The site considered here, on a lipocalin-like domain-containing protein from a Bacteroidota bacterium, mixes glutamates with tyrosines and aliphatic side chains. A binder must cover greasy surface without stranding the charged and polar groups beside it.

The target sequence is: MKTVRFLLMVVLAASFTSTVSAQKKVDPTGTWAYEASQAPYEYSTGDIVVAKEAKEFTVKMVLGEYEMEADKVDYEKNVLSFEIYIETETVEIELTVAKESMEGTASYSEGTIPITAKKKK

The starting nanobody is: QVQLQESGGGLVQAGGSLRLSCAASGTTFSINFMGWYRQAPGKERELVAGIISNGRTKYADSVKGRFTISRDNAKNTVYLQMNSLKPEDTAVYYCAVKTFVSPRRLSLAEYWGQGTQVTVSS

Here is the predicted structure of the unmutated complex.
């Protein structure tokens, strides 16, 4: 009785997680054109390049020909997070990833600003 | 050491046009920002127009629709096409660039030209 009831609850939880997994599973890899209109002008637009090597994601911030590799890259539940360094600041980026867009925040010592991105073809 | 070579200033009648050029050399890293500032006598230096490496532009309100900034990344050169010039555009125009300085941190070093005089007569 208890064992069967526990298995049914686990199956229901797995069904719930399968329903969540059946939501559009998003591959974050590719080149994304970002915009952060509240950031300083020189850093307000550029590309976020997401790649996968083996089973780990990498992120580069790209501004014209300049590239900088991000640190502490993590991707779980369609949320991409990483750190970059701007001037004297560590900037924490957190983006919810959808099929054609990302949106979220850049957080630093004086606050949090919005950031959005669109997938490039 | 980055060096900036400005050209294209001079004397022009109101309603006329000038094209400023600024070529940057000596950079180790790519240039993010290139732009033009101006300073009239007794006034503070102000941004006229700027362009970043992806081509996004920015203009002072007083020059929108009259001035056009562009850049040639292969030549590290920025241009300012100034049309419909007015006497209040009279100033020393300074080229400015901001270059990346590190592969591991987004940080910019700022460099300035010597300035070129633009004089617009009535």
């Amino acid at each position: 009785m208890k064992t069967v009831r526990f298995l049914l609850m686990v199956v229901l939880a797995a069904s719930f997680t399968s329903t969540v997994s059946a939501q559009k599973k998003v591959d974050p890899t590719g080149t994304w054109a970002y915009e952060a209109s509240q950031a300083p002008y020189e850093y307000s637009t550029g590309d976020i390049v997401v790649a996968k090597e083996a089973k780990e994601f990498t992120v580069k911030m790209v501004l014209g020909e300049y590239e900088m590799e991000a640190d502490k890259v993590d991707y779980e539940k369609n949320v991409l997070s990483f750190e970059i360094y701007i001037e004297t600041e560590t900037v924490e980026i957190e983006l919810t990833v959808a099929k054609e867009s990302m949106e979220g925040t850049a957080s630093y010592s004086e606050g949090t600003i919005p950031i959005t991105a669109k997938k490039k073809k | 050491q980055v060096q900036l070579q400005e050209s294209g200033g001079g004397l022009v009648q109101a309603g006329g046009s000038l094209r400023l050029s600024c070529a940057a050399s000596g950079t180790t890293f790519s240039i993010n920002f290139m732009g033009w500032y101006r300073q009239a006598p007794g006034k503070e230096r102000e941004l006229v127009a700027g362009i970043i490496s992806n081509g996004r532009t920015k203009y002072a309100d007083s020059v929108k629709g009259r001035f056009t900034i562009s850049r040639d990344n292969a030549k590290n050169t920025v241009y300012l096409q100034m049309n419909s010039l007015k006497p209040e555009d009279t100033a020393v125009y300074y080229c400015a660039v901001k270059t990346f300085v590190s592969p591991r941190r987004l940080s910019l070093a700022e460099y300035w030209g010597q300035g070129t005089q633009v004089t617009v007569s009535s």

Numbering runs sequentially along each chain, following no antibody scheme. Edited residues belong to the binder, and the residues they contact to the target. Structures and binding effects alike come from evaluating computer-generated interfaces, not from measurement. Each variant is made from the incumbent, the best design so far.

The first variant changes arginine 56 to lysine, serine 102 to histidine and arginine 105 to glutamine. Arg56, in CDR2, salt-bridges Glu35 and contacts Tyr41, Ser44 and Thr45. In CDR3, both other residues hydrogen-bond to Tyr66 through their backbones, and Arg105 also engages Tyr85 and Glu87. Of the two designs, the incumbent is predicted to bind far better. No reliable pose emerges; lysine keeps the charge but may not replace arginine's hydrogen bonding.

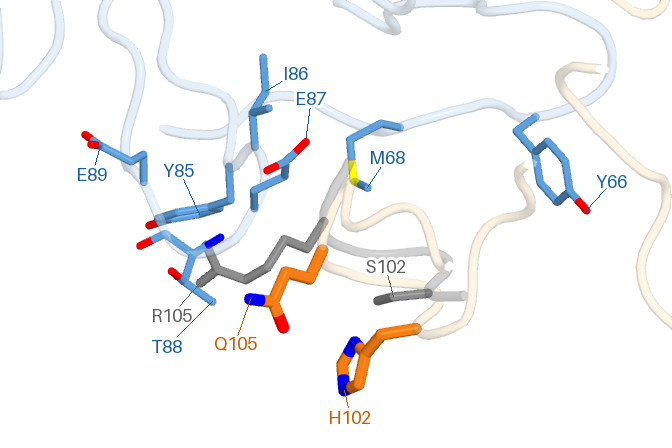
Gln105 and His102 near Tyr66, Tyr85 and Glu87, with old side chains gray, new ones orange and target residues blue. Only one of the repeated predictions is pictured each time, with dashes for its possible hydrogen bonds; the text counts only contacts that most of the models share.

Three CDR3 edits follow: lysine 98 to tyrosine, arginine 105 to histidine and leucine 108 to arginine. Lys98 salt-bridges Glu42, Arg105 rests on Tyr85 and Glu87, and Leu108 lies against Glu42 and Tyr43. These edits are computed to strongly disfavor binding. The placement becomes uncertain, plausibly because Glu42 loses both its counter-charge and a nonpolar neighbor.

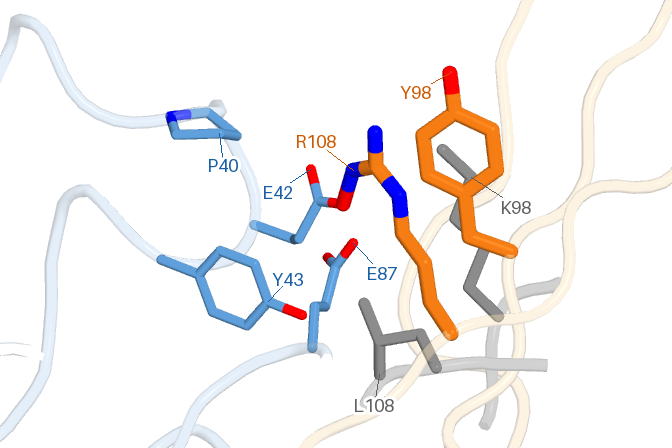
The Arg108 and Tyr98 edits beside the target's Glu42 and Tyr43.

Next come serine 30 to arginine, serine 53 to histidine and serine 102 to valine. Ser30, in CDR1, grazes Glu65 and Tyr66, Ser53 hydrogen-bonds to the Gly64 backbone, and Ser102 bonds to Tyr66. This variant is a stronger predicted binder and becomes the incumbent. Arg30 packs against Glu65 and Tyr66 and bonds to the Glu65 backbone. His53 bridges the backbones of Thr45 and Gly64 while covering Leu63, and Val102 keeps the main-chain bond. Fuller coverage probably helps, though no edit is isolated.

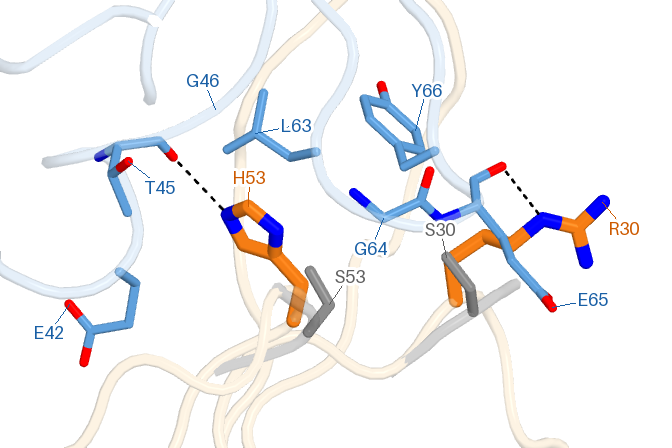
The His53 and Arg30 edits near the target's Thr45, Leu63, Gly64, Glu65 and Tyr66.

Within CDR2, the edits are histidine 53 to threonine, asparagine 54 to serine and lysine 58 to leucine. His53 spans Thr45 and Gly64, Asn54 hydrogen-bonds to Thr45, and Lys58 lies against Tyr41. Predicted recognition of the target is far poorer than in the incumbent. The complex cannot be modelled confidently; the shorter polar side chains may fall short of their partners.

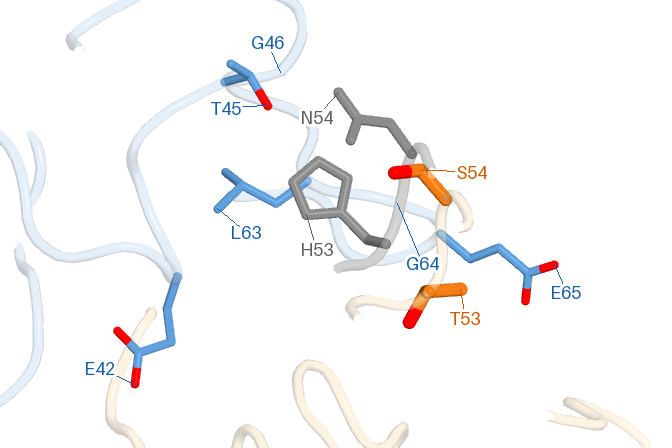
The Thr53 and Ser54 edits near the target's Thr45 and Gly64.

Another variant takes phenylalanine 33 to tyrosine, arginine 56 to methionine and leucine 106 to phenylalanine. Phe33 rests on Tyr41, Arg56 pairs with Glu35, and Leu106 nestles among Tyr43, Tyr66, Met68 and Ile86. In simulations of the complex, it binds much less favorably than the incumbent. No dependable pose results. Methionine cannot form the salt bridge, and phenylalanine may crowd the hydrophobic cluster.

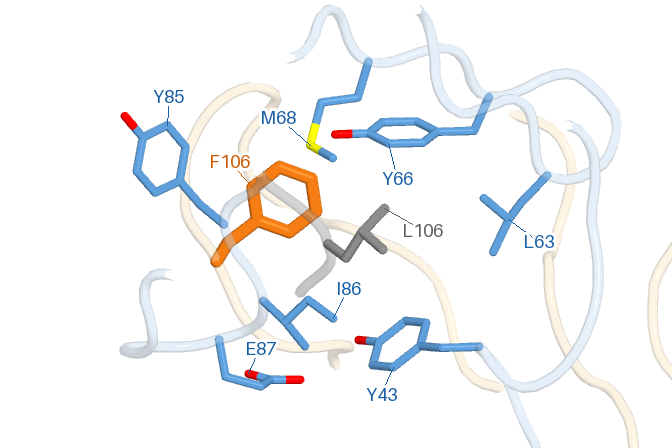
The Phe106 edit, laid onto the earlier pose, among the target's Tyr43, Tyr66, Met68 and Ile86.

The next edits are asparagine 32 to valine, arginine 105 to tyrosine and leucine 108 to asparagine. Asn32 hydrogen-bonds to the Glu42 backbone, Arg105 to that of Glu87, and Leu108 covers Glu42 and Tyr43. Incorporating them is expected to reduce affinity sharply. The pose is unresolved, perhaps because a hydrogen-bonding side chain turns nonpolar while a packing one turns polar.

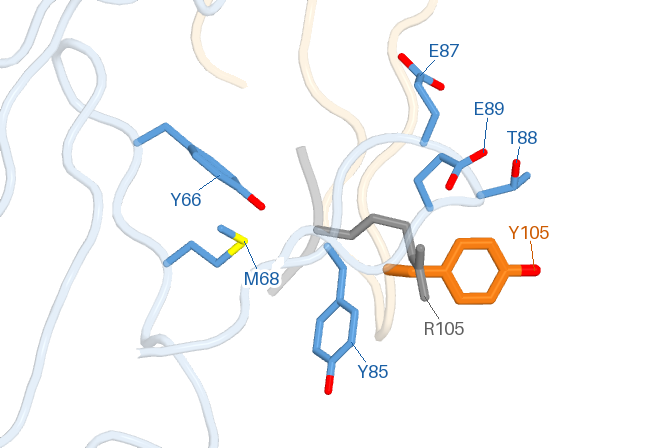
The Tyr105 edit, laid onto the earlier pose, near the target's Tyr85 and Glu87.

Phenylalanine 33 to leucine is then combined with valine 102 to lysine and proline 103 to methionine. Phe33 contacts Tyr41, Val102 bonds to Tyr66 through its backbone, and Pro103 only brushes Tyr66. Between variant and incumbent, the better predicted binder is the incumbent, by a wide margin. No convincing complex forms in the model. Removing proline may loosen CDR3, and leucine offers Tyr41 no aromatic face.

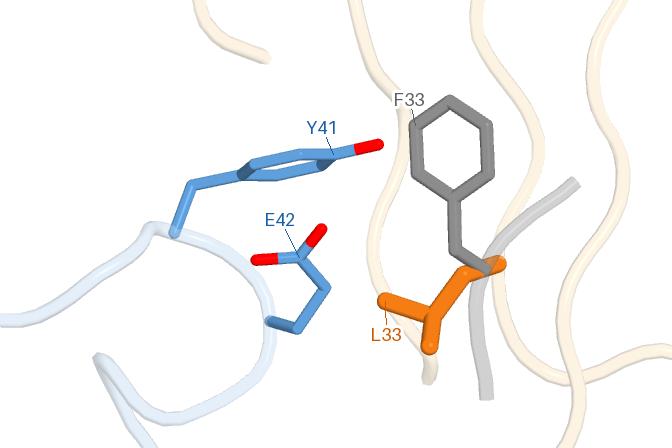
The Leu33 edit beside the target's Tyr41 and Glu42.

The following variant changes glycine 50 to proline, arginine 56 to histidine and arginine 104 to lysine. Gly50 hydrogen-bonds to Tyr41 through its backbone, Arg56 pairs with Glu35, and Arg104 bonds to Tyr66 and salt-bridges Glu69 and Asp71. In the model, these edits heavily disfavor binding. Pro50, lacking an amide hydrogen, merely packs against Tyr41. His56 engages Tyr41 but abandons Glu35, and Lys104 only skims Tyr85. The lost salt bridges likely outweigh the new packing.

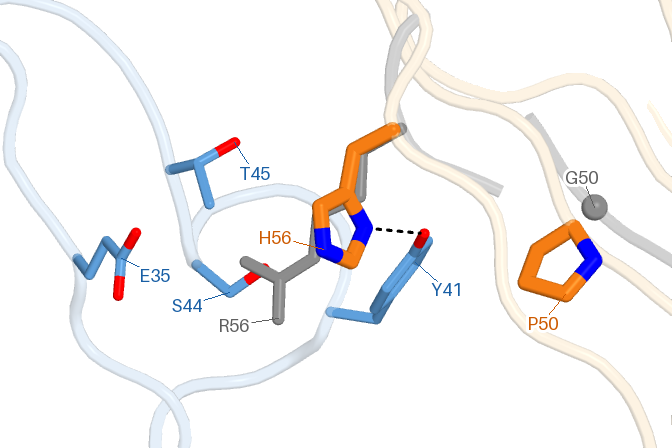
The His56 and Pro50 edits near the target's Glu35 and Tyr41.

In CDR3, the edits are phenylalanine 100 to methionine, leucine 106 to aspartate and serine 107 to tyrosine. Phe100 covers Tyr43, Leu63 and Tyr66, Leu106 fills the adjoining cluster, and Ser107 hydrogen-bonds to Glu87. The variant is a much weaker predicted binder than the incumbent. Its position is undetermined; burying a carboxylate among hydrophobic side chains is a likely cost.

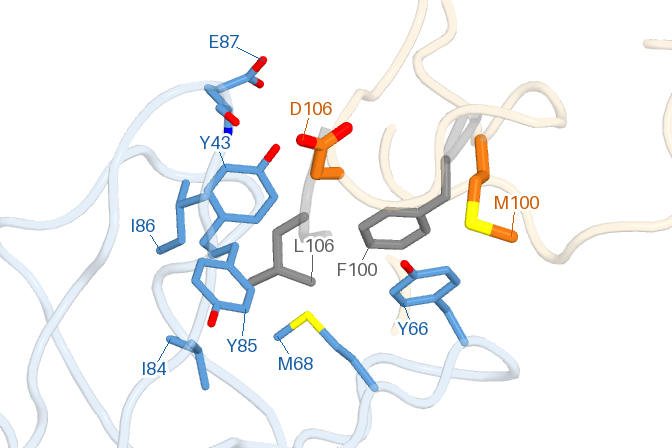
The Asp106 and Met100 edits, laid onto the earlier pose, near the target's Tyr43, Tyr66, Met68 and Ile86.

A further variant carries histidine 53 to valine, asparagine 54 to glutamine and arginine 56 to threonine. All three original residues contact Thr45, with His53 also bonding to Gly64 and Arg56 to Glu35. Computed recognition falls far below the incumbent's. Val53 still packs against Leu63 and Gly64, Gln54 lies on Thr45 and Gly46, and Thr56 keeps only its backbone bond to Tyr41. Packing apparently cannot replace the lost hydrogen bonds and salt bridge.

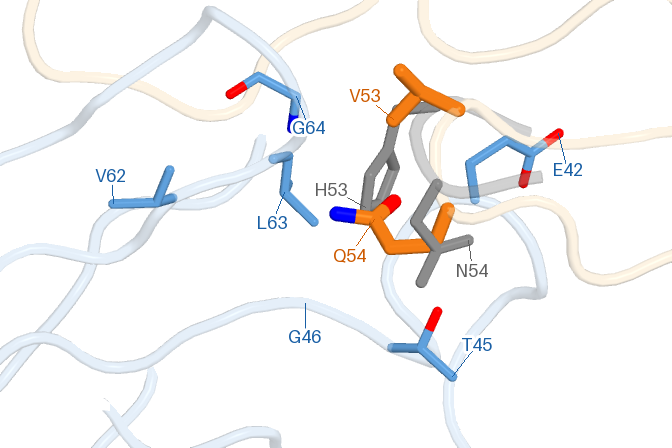
The Val53 and Gln54 edits near the target's Thr45, Gly46, Leu63 and Gly64.

Phenylalanine 33 to leucine returns, with histidine 53 to leucine and arginine 56 to tyrosine. The original residues engage Tyr41, the Thr45 and Gly64 backbones, and Glu35, respectively. The simulated variant binds far less favorably than the incumbent. It has no trustworthy pose, possibly because leucine cannot reproduce histidine's hydrogen bonds, nor tyrosine the charge of arginine.

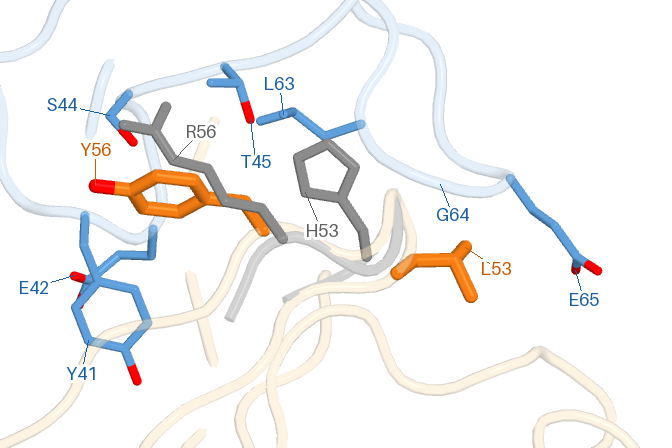
The Leu53 and Tyr56 edits near the target's Tyr41, Thr45 and Gly64.

The next combination is arginine 30 to serine, valine 102 to aspartate and serine 107 to aspartate. Arg30 lies against Glu65 and Tyr66, Val102 bonds to Tyr66, and Ser107 to Glu87. Incorporating these edits is predicted to boost affinity, and the variant becomes the incumbent. Ser30 again makes only glancing contact, Asp102 preserves the main-chain bond, and Asp107 packs against Glu87 and bonds to its backbone. The contacts do not explain the gain, since several are lost and negative charge is added against an acidic surface.

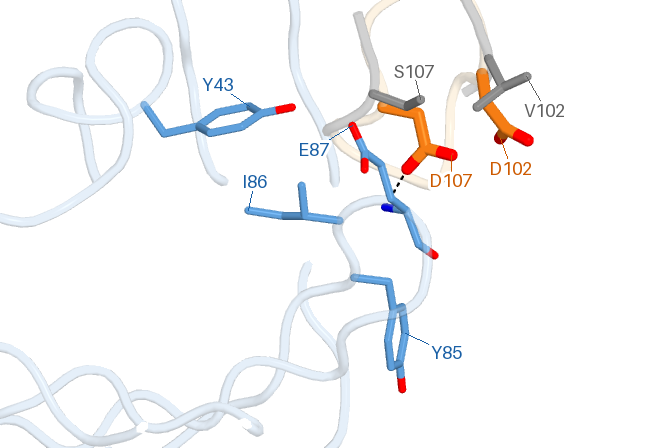
The Asp107 and Asp102 edits with the target's Tyr85, Ile86 and Glu87.

Then come isoleucine 52 to arginine, asparagine 54 to valine and arginine 104 to lysine. Ile52 packs against Tyr41. In this incumbent, Asn54 only grazes Thr45, and Arg104 brushes Tyr66, Met68 and Tyr85. Of the pair, the incumbent is by far the better predicted binder. The variant cannot be placed reliably; a long, charged side chain may fit poorly where isoleucine meets Tyr41.

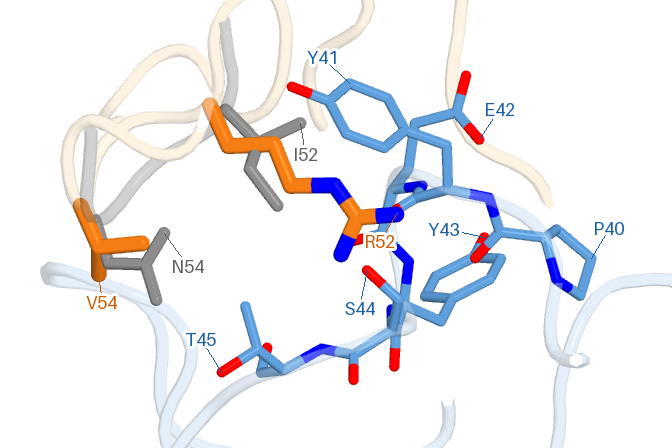
The Arg52 and Val54 edits, laid onto the earlier pose, near the target's Tyr41 and Thr45.

Another set comprises phenylalanine 29 to leucine, phenylalanine 33 to isoleucine and threonine 57 to glutamine. Phe29 has no persistent target contact, Phe33 covers Tyr41 and Glu42, and Thr57 skims Tyr41. Together the edits are computed to strongly disfavor binding. Ile33 retains both partners, Leu29 grazes Glu65, and Gln57 makes no lasting contact. However, the binder's Asn32 releases Glu42 and its His53 loses the Thr45 bond, suggesting that the loops shift.

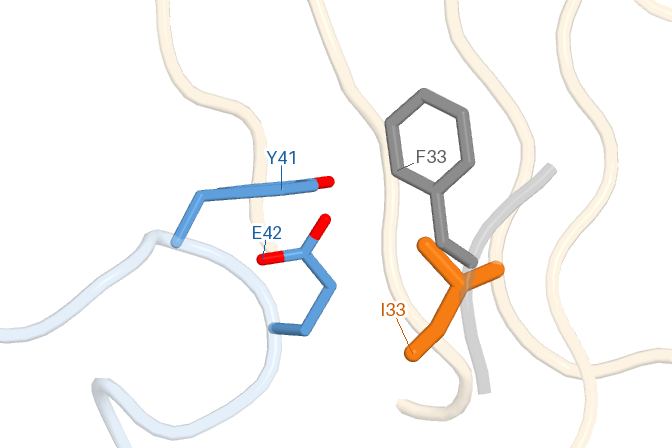
The Ile33 edit beside the target's Tyr41 and Glu42.

Serine 30 to aspartate is joined by isoleucine 51 to leucine and phenylalanine 100 to tyrosine. Ser30 lightly touches Glu65 and Tyr66, Ile51 brushes Tyr41, and Phe100 packs against Leu63 and Tyr66. This variant is expected to be a far weaker binder than the incumbent. Asp30 and Leu51 lack stable contacts, and Tyr100 keeps Tyr66 but loses Leu63. The hydroxyl may suit that nonpolar spot poorly, and Glu65 may repel the aspartate.

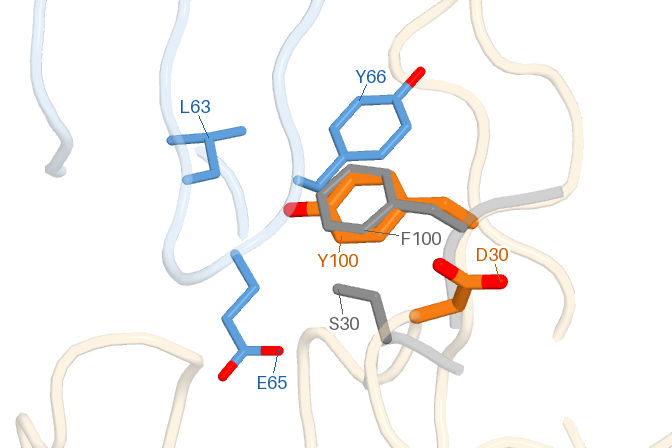
The Tyr100 and Asp30 edits near the target's Leu63, Glu65 and Tyr66.

The best design overall carries serine 53 to histidine, serine 102 to aspartate and serine 107 to aspartate. It is predicted to bind better than the starting nanobody, with a confidently modelled interface.

Its sequence is: QVQLQESGGGLVQAGGSLRLSCAASGTTFSINFMGWYRQAPGKERELVAGIIHNGRTKYADSVKGRFTISRDNAKNTVYLQMNSLKPEDTAVYYCAVKTFVDPRRLDLAEYWGQGTQVTVSS

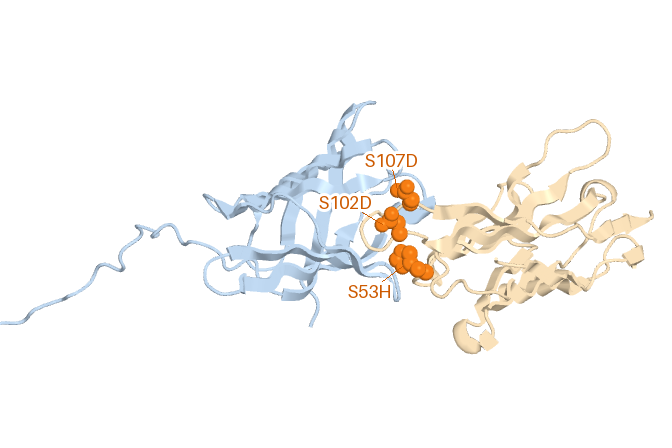
The final complex, target pale blue and binder pale orange, with side chains that differ from the start as orange spheres.

Because edits always come in groups, the preferences at individual positions remain inferences. The predictions favor nonpolar binder side chains on the target's tyrosines: Phe33 and Ile52 on Tyr41, Phe100 on Leu63 and Tyr66, Leu108 on Tyr43, and Leu106 within the cluster of Tyr43, Tyr66, Met68 and Ile86. They favor positive charge at specific places, with Arg56 facing Glu35, Lys98 facing Glu42, and Arg105 along Tyr85 and Glu87. The target's exposed backbone calls for hydrogen-bonding partners, supplied by the binder's Asn32, His53 and Asp107, while Gly50 and Lys58 hold Tyr41 through main-chain bonds. Position 102 also binds through its main chain and accommodates serine, valine or aspartate.

The predictions discourage replacing the binder's Arg56, Arg105 or Phe33, putting charge or extra bulk at position 106, and trading the hydrogen bonds of His53 for packing alone. Even on this acidic site, they favor well-placed contacts over simply adding positive charge.